Fitting a Minibinder to a Charged Helical Surface

A surface rich in charged side chains poses a chemical problem, because water already solvates those groups well and a binder must compensate for any water it displaces. The site here, on a predicted transcriptional regulator from Actinomycetota, mixed glutamates, arginines and lysines with small alanines and a stretch of nonpolar residues. All structures and outcomes below, including every statement about binding, came from computation rather than experiment.

The target sequence: MEKMYTIGDAAAELGMPASTIRFYEKNGLIPNQRRSSDGRRLFDEDDLEWMRFVERLKVSGMPIKEIREYIRLYIEGDSTIEERRRIVYERQAAIDAQIEELKLARDFIHYKCWFYDVARESGTCDTPRNMPFDELPDDIKRIKSKCRINRY

The starting 66-residue minibinder: SLPGETAYEYAARRLSEAGAQLAVVEARAARGEETMLDEIRARSLREQMRAFATMMMIHIALDRGE

Backbone model:
């Protein structure tokens, strides 16, 4: 017989709080719910794998409403492949923009780390602010070269 | 990025492109034609626009030495 998990055992196996599993149930994200004769929720291995799938969608930044739509389409089968494809491509586009943003934010902070190292050593922010480009460390040169606003 | 395009100009272009696409989706919504897929697309486009707008602001700060 297939192994069955209580909600507490499923939570431990998945590494997530039982409250998260209840939340997924409440929002219609877990198909084919089963209960024991005394009313306890029971989960099989397929249910656990399904919840891992839902968790991956959530981590990708999909709100619950969009995860529910994706699941609805997924259950319909191959007739919805194009719709599901569009959803994941939209998610990728948003994630890629966020990655670009974070990389630039890291460069900005790196610049500020250098800026204040110099300012601390010299006792004034004027020193790093007025430093000629060719005196900058190579990594700071690269950061500032990328941020030119005006081409002329 | 496009040839000769600065990183700032790249972010501005990406912002503008996403804004144009969002306008199409919003026009469908105004006509009562918005689907759930349109809603998902609109949210994605707004996320992208926020990211590229933020990148433009960071480039300004770096250019000014701020």
């Amino acid at each position: 017989m297939e192994k069955m998990y209580t909600i507490g055992d499923a939570a431990a196996e998945l590494g997530m709080p039982a409250s998260t599993i209840r939340f997924y149930e409440k929002n219609g994200l877990i198909p084919n719910q089963r209960r024991s004769s005394d009313g306890r929720r029971l989960f099989d291995e397929d249910d656990l794998e399904w919840m891992r799938f839902v968790e991956r969608l959530k981590v990708s930044g999909m709100p619950i409403k969009e995860i529910r739509e994706y699941i609805r389409l997924y259950i319909e089968g191959d007739s919805t492949i194009e719709e599901r494809r569009r959803i994941v491509y939209e998610r990728q586009a948003a994630i890629d923009a966020q990655i670009e943003e974070l990389k630039l934010a890291r460069d900005f902070i790196h610049y500020k780390c250098w800026f204040y190292d110099v300012a601390r050593e010299s006792g004034t922010c004027d020193t790093p602010r007025n430093m000629p480009f060719d005196e900058l460390p190579d990594d700071i040169k690269r950061i500032k070269s990328k941020c030119r606003i005006n081409r002329y | 990025s496009l040839p000769g395009e600065t990183a700032y100009e790249y972010a501005a272009r990406r912002l503008s492109e996403a804004g144009a696409q969002l306008a199409v989706v919003e026009a469908r919504a105004a006509r009562g034609e918005e689907t759930m897929l349109d809603e998902i697309r609109a949210r994605s486009l707004r996320e992208q626009m926020r990211a590229f707008a933020t990148m433009m602001m960071i480039h300004i700060a770096l250019d000014r030495g701020e």

The binder laid its second helix along the site, with its first helix and terminal loops reaching the edges. Each round applied one or more replacements to the best design so far and was judged against it.

Round one, p.Gly19Ala, left predicted affinity essentially unchanged. Alanine generally suits a helix better than glycine, but neither residue made steady contact with the target from this spot in the first helix. The starting design stayed in place.

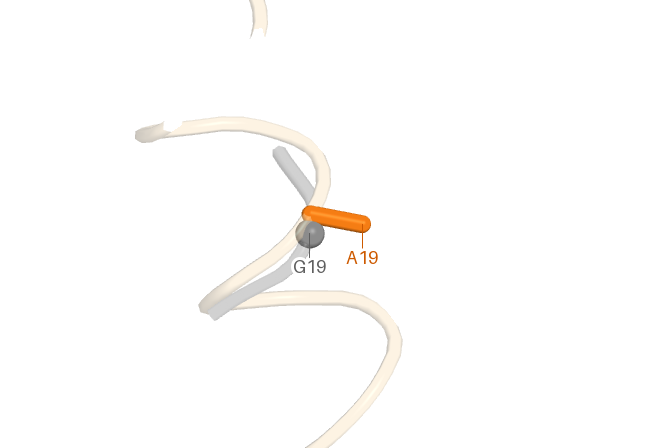
The p.Gly19Ala site, with no target residue near enough to draw; close-ups show old side chains in gray, new ones in orange and target residues in blue. The close-ups each come from a single predicted structure, whose polar contacts are dashed; a bond that most other predictions lack is treated as absent in the text.

In round two, p.Arg14Leu + p.Arg41Gln + p.Leu62Lys ranked far worse and could not be placed reliably on the target. Binder Arg14 and Arg41 had formed salt bridges with target Glu100 and Glu90, while Leu62 had nestled against target Phe108, Tyr111, Ile143 and Cys147. Losing the charge pairs and putting a charge into a nonpolar patch could each have hurt.

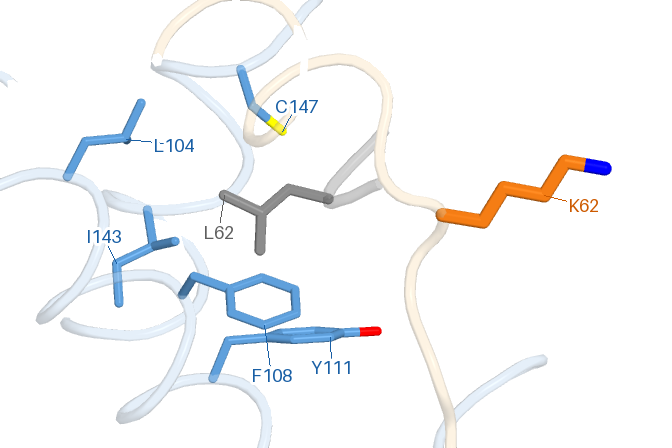
The p.Leu62Lys replacement, overlaid on the earlier pose beside target Phe108, Tyr111, Ile143 and Cys147.

Round three's p.Leu37Phe + p.Ser44Tyr + p.Arg50Ala was strongly disfavored by the calculation, which found no trustworthy binding arrangement. Binder Leu37 had rested on target Arg86 and Ile87, Ser44 had hydrogen-bonded to the backbone and side chain of target Glu90, and Arg50 had paired with target Glu101. A tyrosine ring may not have fitted where serine sat so close, though the three changes could not be separated.

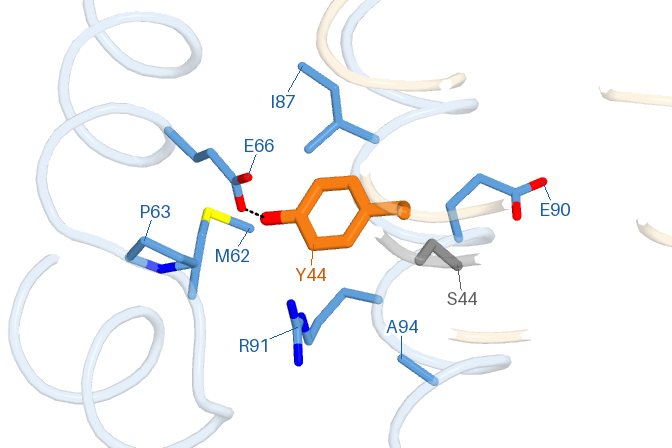
The p.Ser44Tyr replacement among target Ile87, Glu90, Arg91 and Ala94.

Round four tried p.His59Tyr, which ranked about level and was not kept. Tyrosine covered target Leu104 and Cys147 just as histidine had, so the larger ring found no new partner. A backbone hydrogen bond from binder Leu62 to target Lys144 disappeared without evident cost.

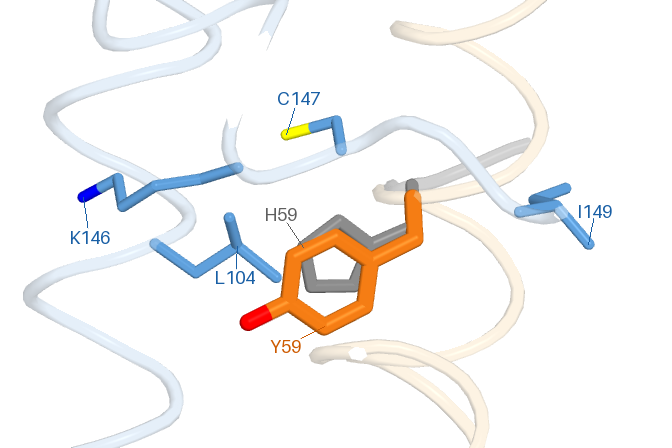
The p.His59Tyr replacement near target Leu104 and Cys147.

With p.Thr6Tyr + p.Glu39Leu + p.Ile58Met, round five was expected to reduce affinity. Binder position 6 moved from target Arg151 to Arg148, and Leu39 gave up the salt bridge to target Lys65. Binder Met58 still touched target Leu104 and Ala105 but lost Phe108. Thinner nonpolar packing was one plausible cause among these.

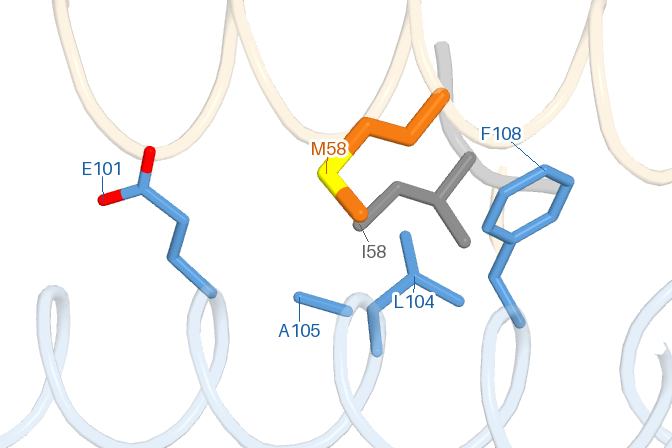
The p.Ile58Met replacement facing target Leu104, Ala105 and Phe108.

Round six, p.Ile40Lys + p.Ala61Tyr + p.Gly65Thr, ranked far worse, leaving the binder's placement uncertain. Binder Ile40 had lain against target Glu66 and Ile87, while Ala61 and Gly65 had only grazed the region around target Phe108 and Tyr111. Lysine may have been a poor neighbor for Ile87, or the larger residues may have crowded the end of the binder's helix.

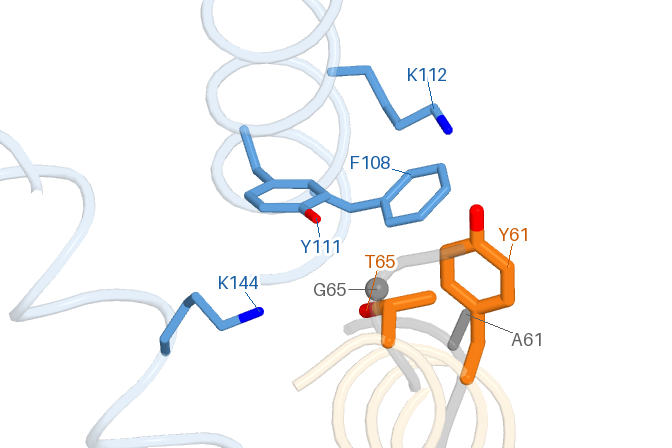
The p.Ala61Tyr and p.Gly65Thr replacements, overlaid on the earlier pose near target Phe108, Tyr111, Lys112 and Lys144.

In round seven, p.Gln48Arg was expected to enhance affinity. Glutamine, midway along the binder's second helix, had lain over target Ala93 and Ala97. Arginine kept those contacts, added Ala94 and formed a salt bridge with target Glu90. It probably suited this spot because its hydrocarbon stem could cover the alanines while its charged tip reached the carboxylate. This became the best design so far.

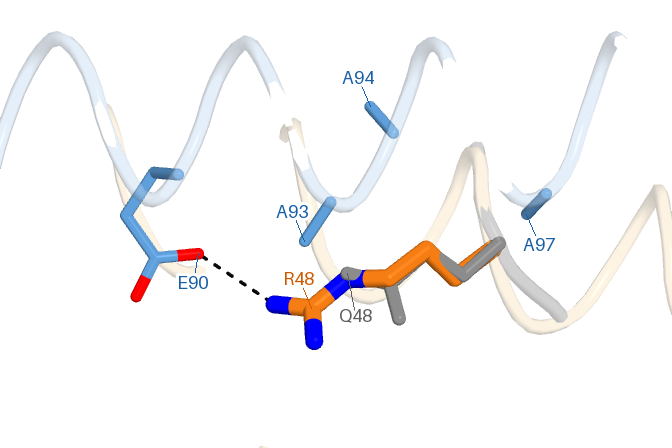
The p.Gln48Arg replacement with target Glu90, Ala93, Ala94 and Ala97.

Round eight brought p.Thr6Gln + p.Arg50Ile + p.Asp63Ile, predicted to destabilize the complex severely, and no dependable pose emerged. Binder Thr6 and Asp63 had touched target Arg151 and Ile149, and Arg50 had bridged to target Glu101. As in round three, removing Arg50 accompanied a large decline, but other replacements again clouded its role.

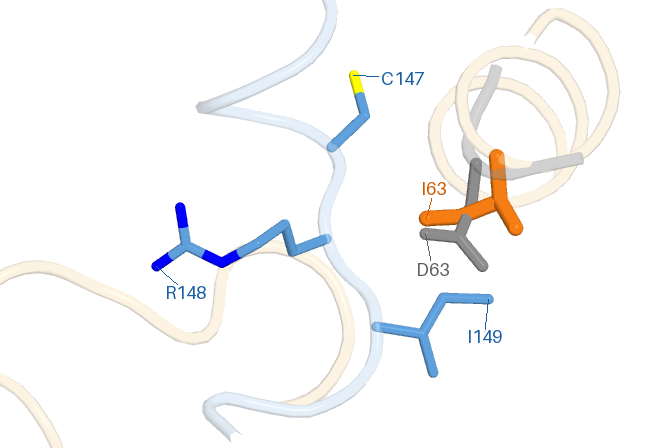
The p.Asp63Ile replacement, overlaid on the earlier pose beside target Cys147, Arg148 and Ile149.

Round nine repeated p.His59Tyr, now alongside Arg48, and the ranking hardly moved. Either ring contacted target Leu104 and Cys147, suggesting that they served equally well. Histidine stayed.

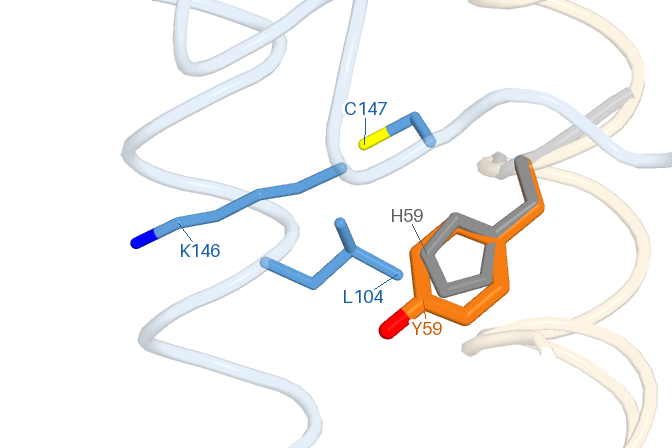
The p.His59Tyr replacement with target Leu104, Lys146 and Cys147.

The calculation was indifferent to p.Asp63Trp in round ten. Near the end of the binder's second helix, tryptophan extended aspartate's contact with target Ile149 to Cys147 and Arg148. The contacts did not explain why this broader coverage earned nothing, and it was dropped.

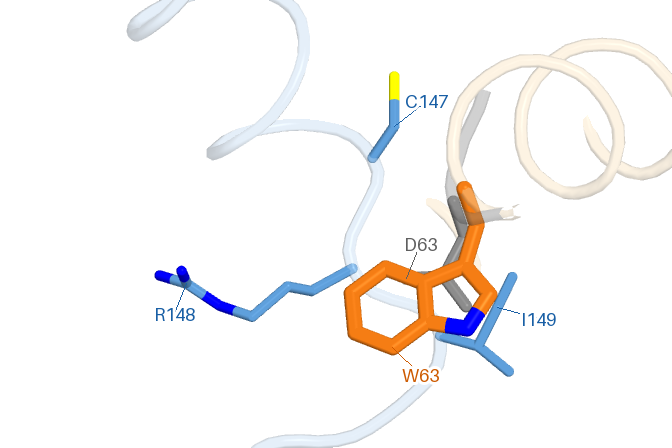
The p.Asp63Trp replacement against target Cys147, Arg148 and Ile149.

Round eleven's charge reversal, p.Glu39Lys, ranked about the same and was set aside. The salt bridge to target Lys65 vanished, and the new lysine found no steady partner. That pair apparently contributed little, as is common for salt bridges exposed to water, which also made it a weaker suspect for round five's decline.

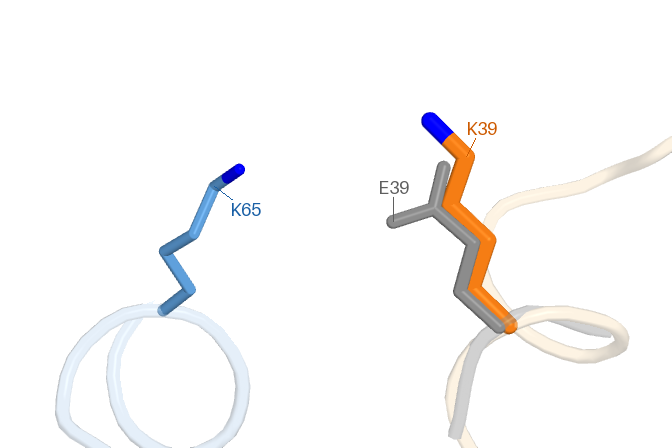
The p.Glu39Lys replacement near target Lys65.

Round twelve combined p.Tyr10Arg + p.Thr54Asn + p.His59Tyr and was predicted to stabilize the complex. In the binder's first helix, Arg10 exchanged tyrosine's hydrogen bond and packing for a salt bridge with target Glu100. In the second, Asn54 kept threonine's contact with target Glu101 and added a hydrogen bond. Binder Tyr59 retained the same partners, and binder Glu9 gained contact with target Arg151. Since Tyr59 alone had been neutral, better pairing with the glutamates seemed the likelier explanation, though neither Arg10 nor Asn54 was tested alone. All three were carried into the best design so far.

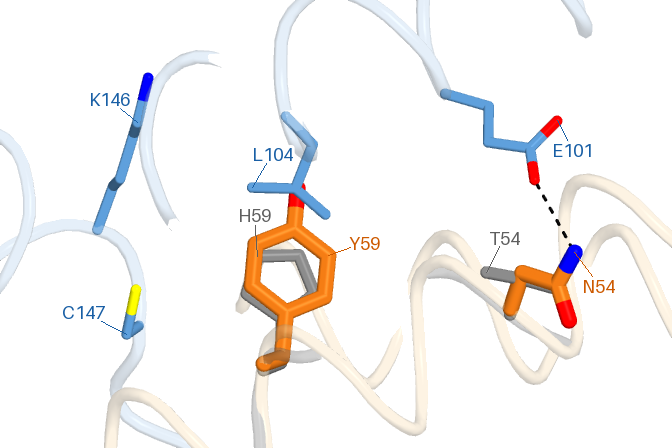
The p.Thr54Asn and p.His59Tyr replacements with target Glu101, Leu104 and Cys147.

In round thirteen, p.Glu5Asp + p.Arg43Lys + p.Arg48Lys was heavily disfavored despite preserving every charge, and the model could not settle on a pose. Binder Glu5 had only brushed target Arg151. Binder Arg43 had bonded to the target's Gly61 backbone and Glu66, and Arg48 had paired with target Glu90. Lysine lacks arginine's reach and flat array of hydrogen-bond donors, which may have mattered at either position.

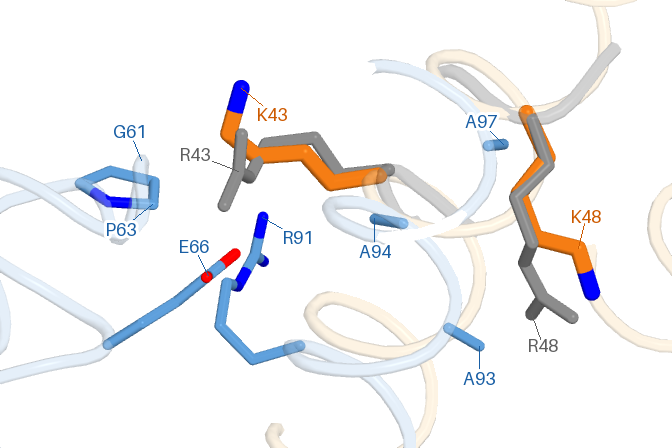
The p.Arg43Lys and p.Arg48Lys replacements near target Gly61, Glu66, Ala93 and Ala97.

Round fourteen, p.Glu66Gly at the binder's C-terminus, made no real difference to expected affinity and was not adopted. A backbone hydrogen bond to target Lys112 gave way to glancing contacts with target Phe108, Tyr111 and Lys112, suggesting that this loose end held little of the interface.

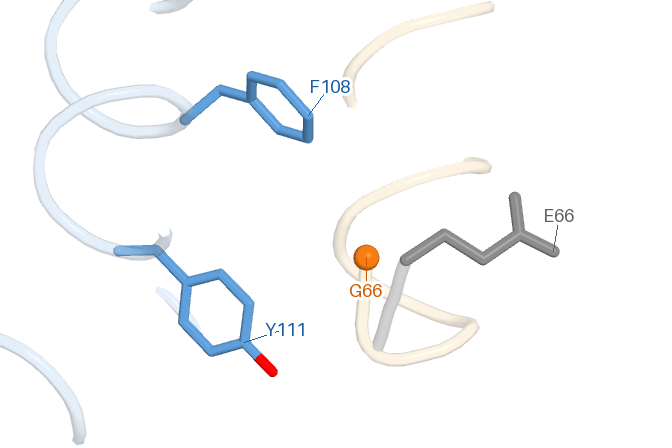
The binder's p.Glu66Gly replacement beside target Phe108 and Tyr111.

Round fifteen's p.Ala51Thr ranked worse. Threonine touched target Ala97 and Glu101, as alanine had, but its neighbors suffered: binder Glu47, Arg48 and Asn54 lost packing against target Ala94, Ala97 and Glu101, respectively. New contacts farther away, from binder Arg43 to target Glu66 and binder Ala61 to target Phe108, did not compensate. The branched side chain probably wedged the helices apart at a close approach, so alanine stayed.

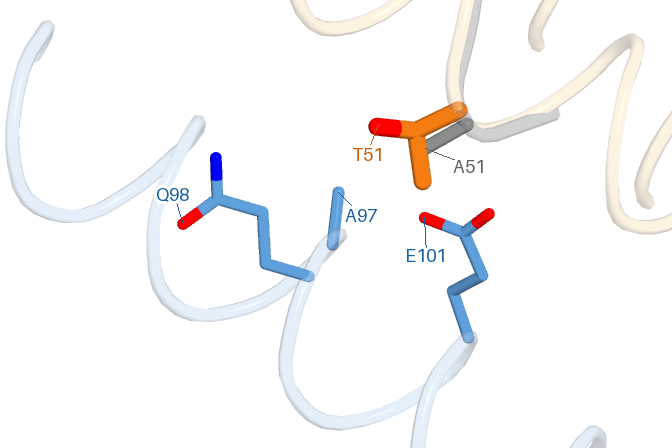
The p.Ala51Thr replacement facing target Ala97, Gln98 and Glu101.

For p.Leu2Tyr in round sixteen, predicted affinity held steady. Neither side chain in the binder's N-terminal loop made lasting contact with the target, and leucine remained.

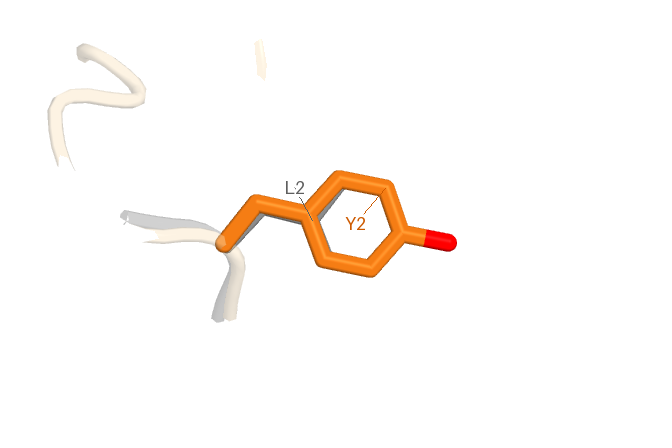
The p.Leu2Tyr site, with no target residue near enough to draw.

The best design overall was that of round twelve, carrying p.Tyr10Arg + p.Gln48Arg + p.Thr54Asn + p.His59Tyr. It ranked far better than the start, with a confidently predicted interface.

Its sequence: SLPGETAYERAARRLSEAGAQLAVVEARAARGEETMLDEIRARSLRERMRAFANMMMIYIALDRGE

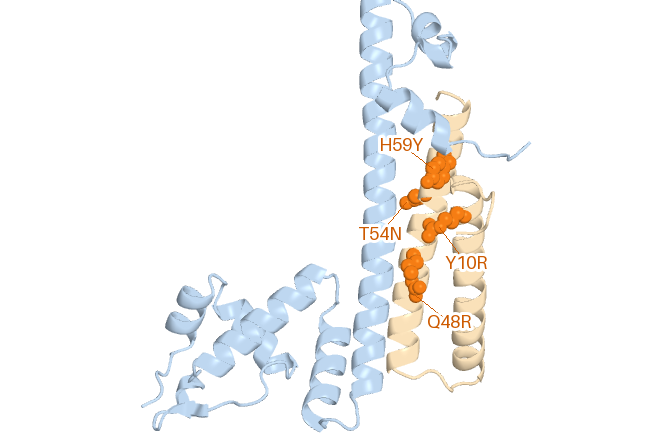
The whole final complex, with the target pale blue, the binder pale orange and side chains that differ from the start as orange spheres.

The predictions favored a binder that met the target's Glu90, Glu100 and Glu101 with positive charges and hydrogen-bond donors. Binder Arg48 had the clearest support, pairing with Glu90 while covering the target's alanines. Binder Arg10 and Asn54 were favored as part of a group. The final model also kept binder Arg14 on target Glu100, Arg41 and Ser44 on target Glu90, and Arg43 on target Gly61 and Glu66.

Shape appeared to matter too. The calculation preferred small alanine to threonine at binder position 51, and the best design kept nonpolar Leu37 and Ile40 against target Ile87, with Met55, Ile58 and Leu62 along the patch around target Leu104 and Phe108. Changes at binder positions 2, 19, 39, 59, 63 and 66 gained nothing alone. Extra bulk at position 51 was the clearest thing to avoid. On the less certain evidence of combined replacements, the predictions also disfavored bulk at position 44, lysine at nonpolar positions 40 and 62, and loss of the interface arginines, even to lysine.